Designing an antibody against a sigma factor domain

The target was an RNA polymerase sigma factor 70 region 1.1 domain-containing protein from unclassified Candidatus Eisenbacteria, possibly just one domain of it: MVRLGKEDAEQLLKGKTPREIYEIVRDRVSKAPDASINDFFETLDWVVKEGYATEEELEAVEEENN

The starting binder was an antibody Fv: VH: QVQLVQSGAEVKKPGSSVKVSCKASGGTISNILVSWVRQAPGQGLEWMGWILQFLSKNNYAQKFQGRVIITADESSNTAYMELNSLKSEDTAVYYCAKLSRDKGSIIWSRYDFYFGIWGQGTMVTVSS VL: DIVLTQTPLSLPVSLGDQASISCRSSQSIEDDDGYVSLHWYLQKPGQSPKLLIYKVSNRASGVPDRFSGSGSGTDFTLKISRVEAEDLGVYFCSQTTDPFSYTFGAGTKLELK

The site was mostly helical. Heavy-chain CDR-H2 lay against a patch around target V29, I37 and F40, while CDR-H3 reached target F41, L44 and L58 and the acidic residues around them. Light-chain F100 touched target N38. Numbering runs sequentially along each chain, without an antibody numbering scheme.

All structures were modelled and all binding outcomes predicted from those models, with nothing measured. Each design was built on, and compared with, the best so far, called the incumbent.

1. The heavy chain took I to T at position 51, F to Y at position 54 and K to P at position 57. The calculation strongly disfavored the set, and no reliable pose emerged. Heavy-chain I51 had only grazed target I37, but F54 had rested against target Y22, R26 and F40, and K57 had hydrogen-bonded to the backbone of target V29, A32 and A35. Proline cannot donate such bonds, though the substitutions shared the blame.

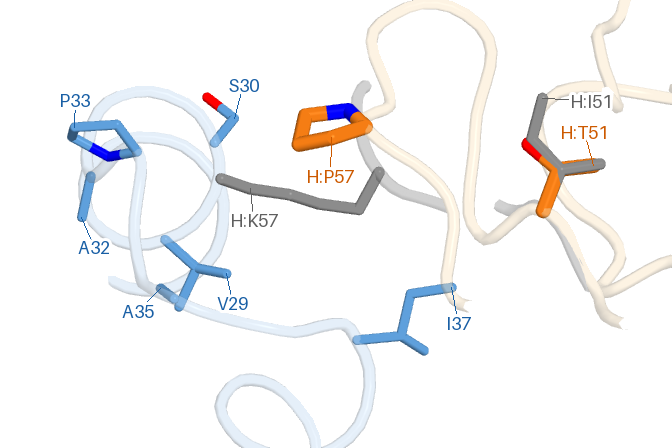
Heavy-chain K to P at 57 and I to T at 51, laid onto the earlier pose near target V29, A32, A35 and I37, with old side chains gray, new ones orange and target residues blue. Throughout, dashed lines are the polar contacts of just the one model drawn; the text counts only contacts that most of the models share.

2. Heavy-chain L to N at position 52 was heavily disfavored on its own. The leucine had sat against target I37, and with asparagine the complex could not be modelled with confidence. A small polar amide was probably a poor partner for that hydrocarbon side chain.

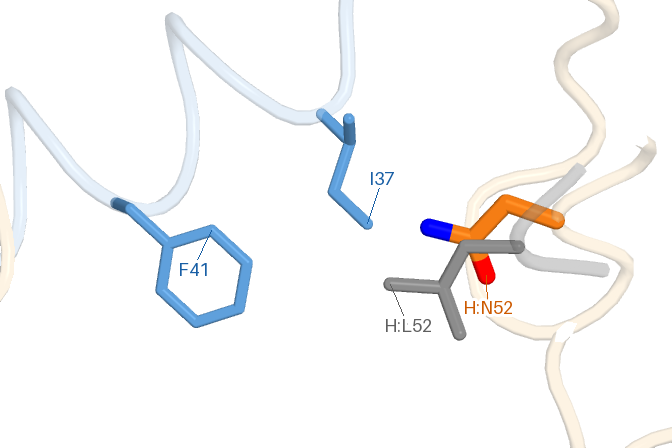
Heavy-chain L to N at 52, with target I37 and F41.

3. Next came heavy-chain I to E at position 51, L to E at position 55 and F to T at position 113, which the calculation disfavored by a wide margin. No trustworthy pose remained. Heavy-chain L55 had nestled among target R26, V29, I37 and F40, and F113 had covered target F41. Losing nonpolar contact in both places, while adding charge, plausibly explained the result.

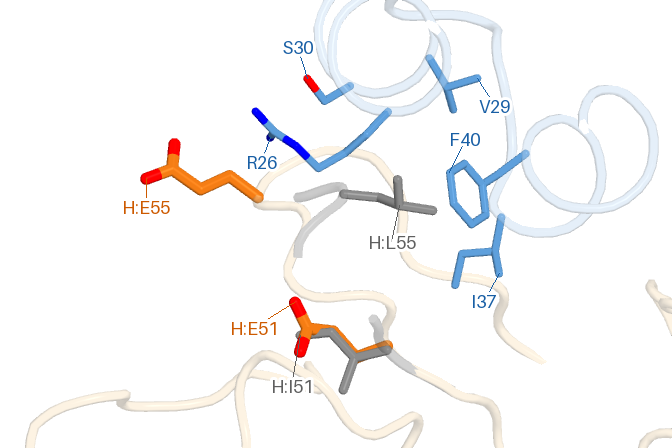
Heavy-chain L to E at 55 and I to E at 51, laid onto the earlier pose near target R26, V29, I37 and F40.

4. Heavy-chain N to I at position 31, L to R at position 55 and S to R at position 105 were together strongly disfavored, again leaving the pose uncertain. Heavy-chain N31 had hydrogen-bonded to the backbone of target N65, which an isoleucine side chain cannot do, and the S105 backbone had bonded to target E55. Arginine at 55 may have fitted badly in a greasy patch bordered by target R26.

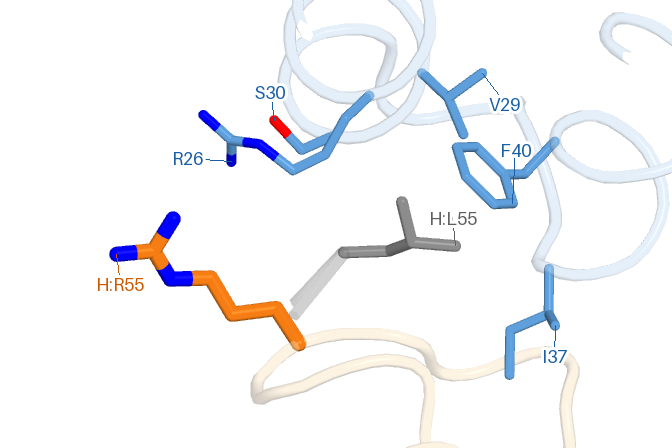
Heavy-chain L to R at 55, laid onto the earlier pose near target R26, V29, I37 and F40.

5. The calculation was indifferent to heavy-chain I to V at position 106. A backbone hydrogen bond to target E55 gave way to faint contact with target D45 and E55, and heavy-chain K57 slipped off target S30. Neither lost contact seemed essential, and the starting design remained the incumbent.

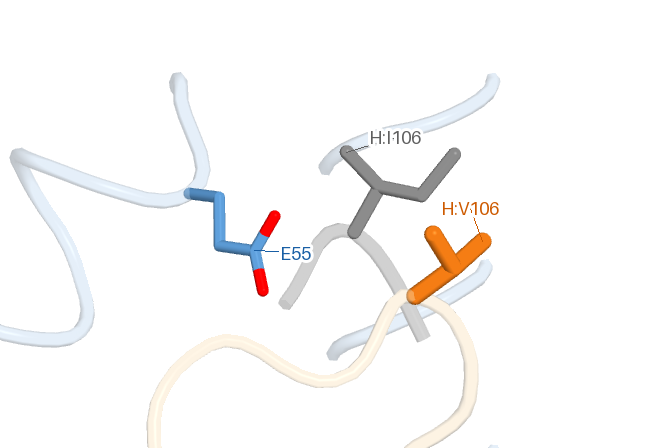
Heavy-chain I to V at 106, with target E55.

6. With K to Y at position 57 of the heavy chain, the design was sharply disfavored. No dependable pose was found, and this time the cost belonged to position 57 alone. Lysine's flexible chain and amino tip can reach several backbone carbonyls at once, which a rigid tyrosine probably could not do at target V29, A32 and A35.

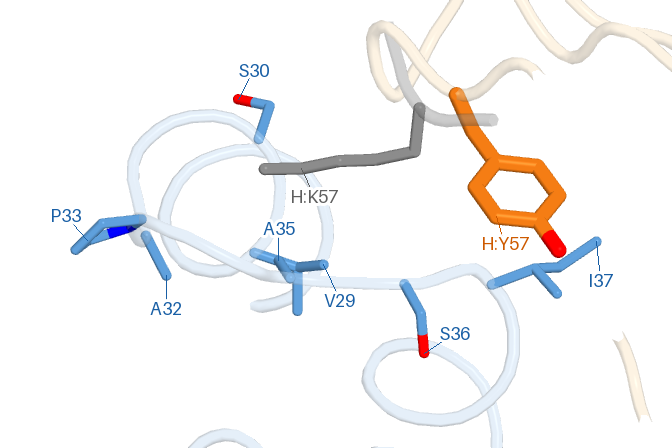
Heavy-chain K to Y at 57, with target V29, A32, A35 and I37.

7. Heavy-chain L to G at position 55 was also greatly disfavored, with no credible pose. Glycine added no charge but removed the side chain that had met target R26, V29, I37 and F40. Alongside the glutamate and arginine designs, this suggested that the spot needed nonpolar bulk.

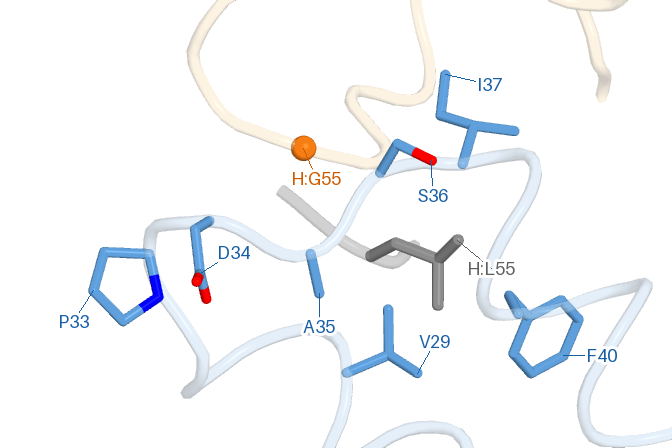
Heavy-chain L to G at 55, laid onto the earlier pose near target V29, I37 and F40.

8. The calculation favored heavy-chain L to Y at position 52, and this design became the incumbent. Tyrosine leaned on target I37 as leucine had, perhaps covering it better with a broad ring, which would fit the poor showing of asparagine. Meanwhile heavy-chain K103 lost its salt bridge to target E63, and G104 and S105 lost backbone hydrogen bonds to target E59 and E55. The contacts alone did not explain the gain.

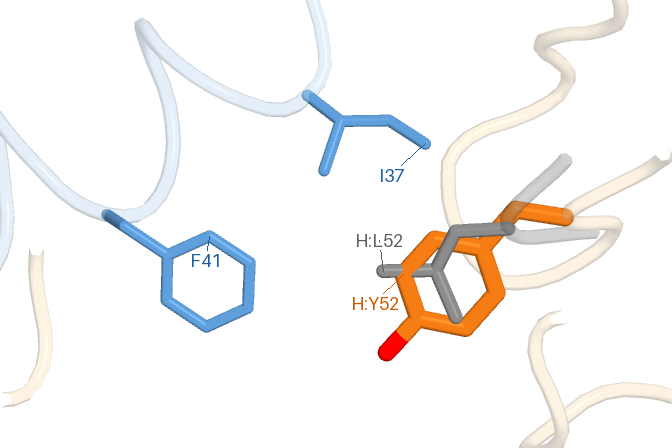
Heavy-chain L to Y at 52, with target I37 and F41.

9. Heavy-chain I to S at position 107 was neither favored nor disfavored, and was left behind. Isoleucine had lain against target E55, whereas serine only brushed target D45 and E55. A backbone hydrogen bond from heavy-chain L55 to target S30 also disappeared. A hydrophobic side chain apparently added little at this acidic edge.

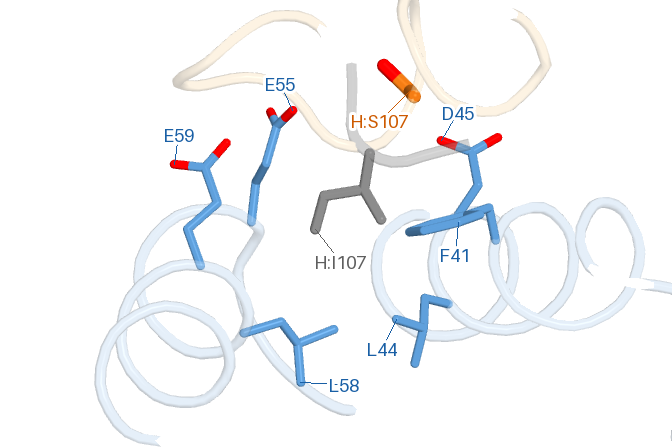
Heavy-chain I to S at 107, with target D45, E55 and E59.

10. Light-chain F to D at position 100 left the prediction about level, so the incumbent stood. The ring had contacted target I37 and N38, while aspartate found no lasting partner. New contacts may have compensated: light-chain P99 met target N38, and heavy-chain I106 and R110 met target E59 and E42, respectively.

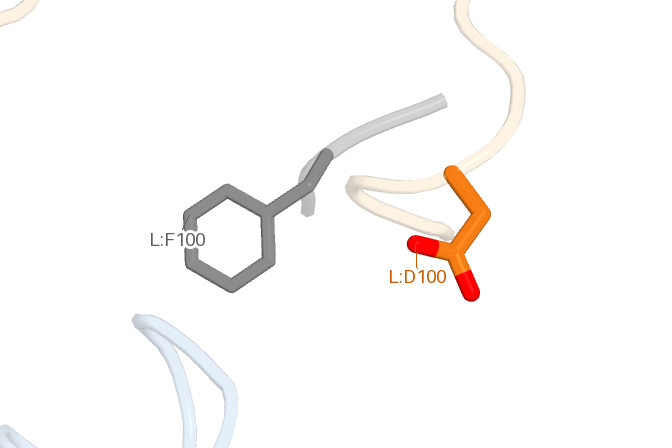
Light-chain F to D at 100, with the old binder laid onto the new pose and no target residue close enough to draw.

11. Heavy-chain I to G at position 106, W to F at position 108 and Y to V at position 111 were favored as a group and carried forward. In the outgoing incumbent, heavy-chain W108 had engaged only target F41. The smaller phenylalanine reached target F41, L44, D45, V48, E55, L58 and E59. Glycine made a backbone hydrogen bond to target E55, which isoleucine had been merely skimming, and valine met target F41 where tyrosine had no stable contact. Smaller residues may have let the loop settle between the helices, but no single substitution could be credited.

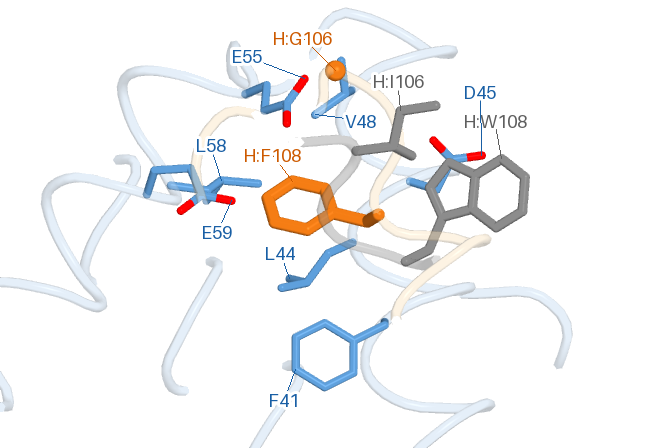
Heavy-chain W to F at 108 and I to G at 106, with target F41, L44, V48, E55 and L58.

12. Heavy-chain F to Y at position 113 was disfavored. The ring kept target F41 but lost I37. Heavy-chain V111 also left target F41, and F108 gave up packing against target D45 and V48, although the F108 and S109 backbones gained hydrogen bonds to D45. The added hydroxyl may have disturbed nonpolar packing that those bonds could not replace.

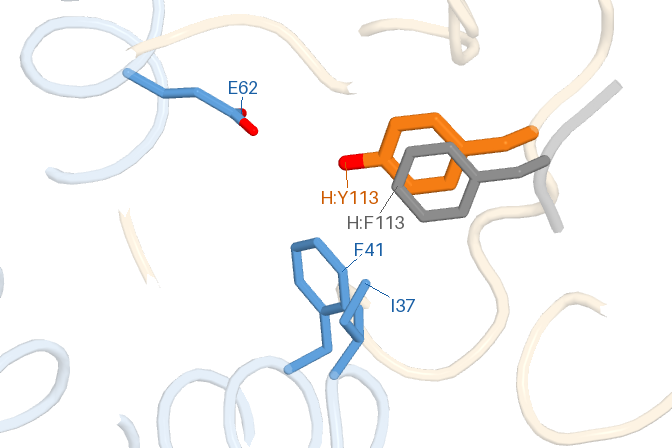
Heavy-chain F to Y at 113, with target I37, F41 and E62.

13. Heavy-chain I to S at position 107 and F to Y at position 113, joined by light-chain Y to I at position 102, came out roughly even and were not kept. Heavy-chain Y113 only grazed target I37, N38 and F41, L33 lost target I37, and F108 again lost D45 and V48. However, serine hydrogen-bonded to target D45, which isoleucine had scarcely reached, and heavy-chain K103 gained a salt bridge to target E55. These gains perhaps offset the tyrosine. Neither residue at light-chain 102 held a steady contact.

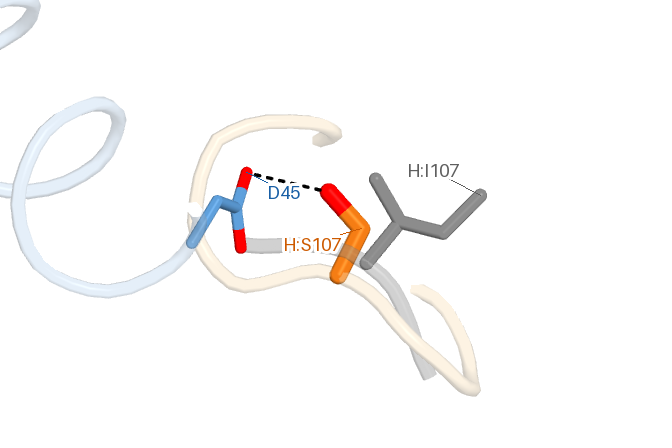
Heavy-chain I to S at 107, with target D45.

14. For heavy-chain R to P at position 110, the calculation showed no real preference, and the incumbent stayed. The arginine had formed a salt bridge with target E42 in the starting design but by now had no persistent partner, and proline had none either. That probably explained the tolerance, even though heavy-chain F108 lost target V48.

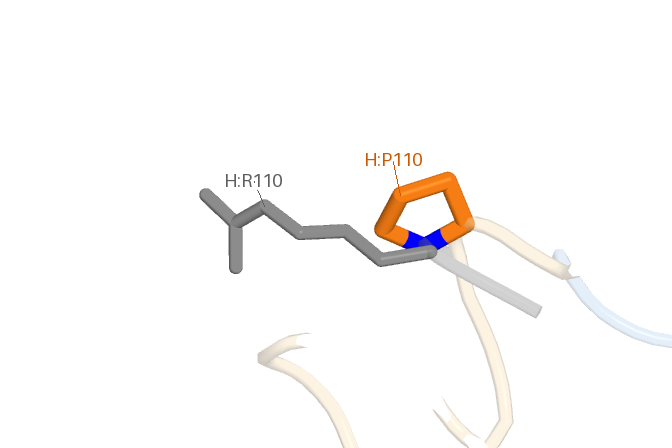
Heavy-chain R to P at 110, with no target residue close enough to draw.

15. The calculation disfavored the combination of heavy-chain R to V at position 101, G to E at position 104 and F to S at position 108. Valine kept arginine's contact with target F41 but not its salt bridges to E59 and E62. Glutamate found no partner where glycine had skimmed target E55 and E59, and serine traded the ring's broad contact for a slight touch on target D45. Lost packing and a less suitable charge could both have contributed.

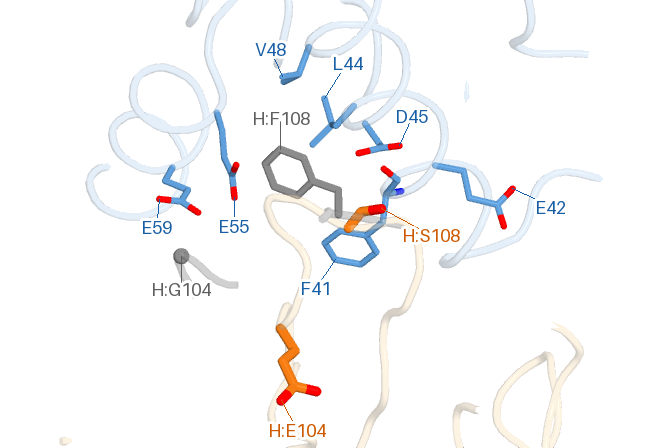
Heavy-chain F to S at 108 and G to E at 104, with target F41, L44, D45, E55 and E59.

16. Heavy-chain R to W at position 101, G to S at position 106 and I to L at position 107 were likewise disfavored. Tryptophan lay against target E62 without arginine's salt bridges. The backbone hydrogen bond to target E55 passed from heavy-chain 106 to L107, which also contacted target E55 and E59, while F108 lost target V48 and E55. Removing the arginine was a suspect shared with design 15, though it was never tested alone.

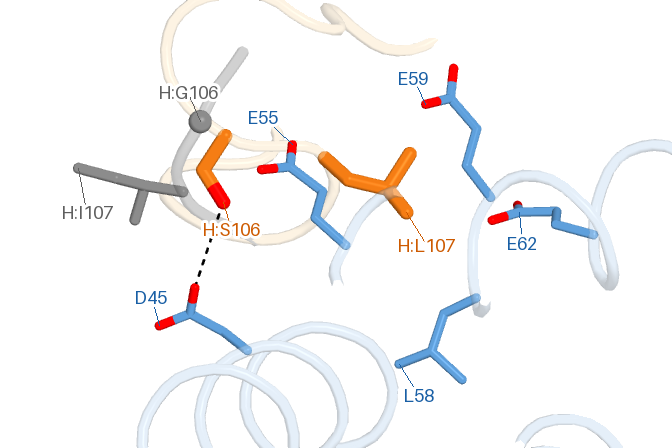
Heavy-chain I to L at 107 and G to S at 106, with the old binder laid onto the new pose near target D45, E55 and E59.

17. Heavy-chain S to K at position 109 made no appreciable difference to the calculation and was not adopted. Serine had sat against target D45, whereas lysine hardly reached it and formed no salt bridge. Positive charge near an acidic residue was apparently not enough by itself.

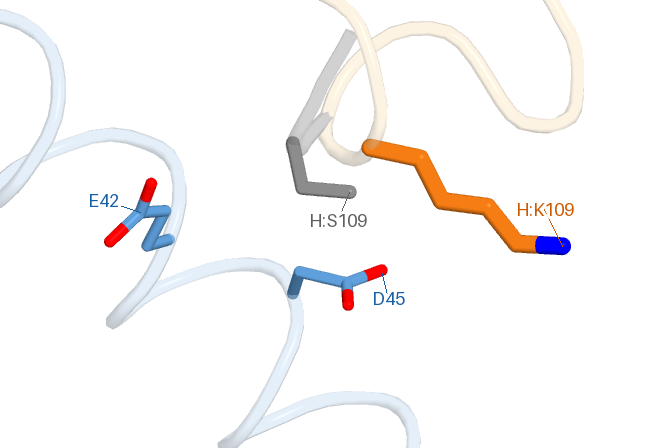
Heavy-chain S to K at 109, with target E42 and D45.

Design 11 was the overall best, strongly favored over the start and with a confidently predicted interface. It carried heavy-chain Y52, G106, F108 and V111: VH: QVQLVQSGAEVKKPGSSVKVSCKASGGTISNILVSWVRQAPGQGLEWMGWIYQFLSKNNYAQKFQGRVIITADESSNTAYMELNSLKSEDTAVYYCAKLSRDKGSGIFSRVDFYFGIWGQGTMVTVSS VL: DIVLTQTPLSLPVSLGDQASISCRSSQSIEDDDGYVSLHWYLQKPGQSPKLLIYKVSNRASGVPDRFSGSGSGTDFTLKISRVEAEDLGVYFCSQTTDPFSYTFGAGTKLELK

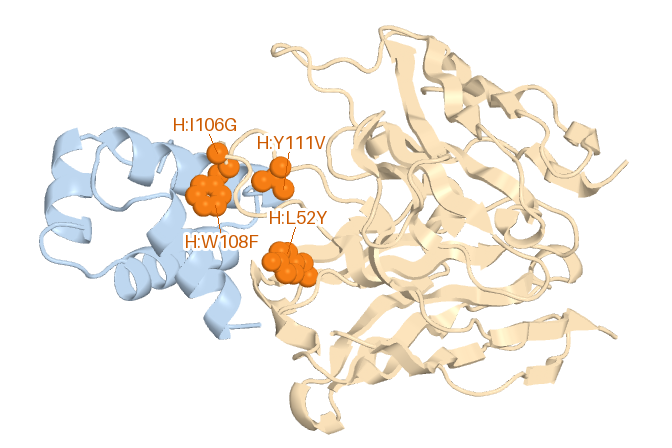
The final complex, with the target pale blue, the binder pale orange and side chains that differ from the start as orange spheres.

Against this target, the predictions favored two nonpolar anchors supported by well-placed charges. Around target V29, I37 and F40, they favored tyrosine at heavy-chain 52 and nonpolar bulk at 55, flanked by the retained L33, W50 and F54, with lysine at 57 to bond to the target backbone. Around target F41, L44, V48 and L58, they favored heavy-chain F108 together with small residues at 106 and 111, phenylalanine at 113, and probably arginine at 101 to pair with target E59 and E62.

Heavy-chain 107, 109 and 110 and light-chain 100 each tolerated a very different side chain. The changes to avoid, by these predictions, were a small polar residue at heavy-chain 52, glycine or probably a charge at 55, replacing the lysine at 57, an uncompensated hydroxyl at 113, and combinations that removed R101 or the ring at 108.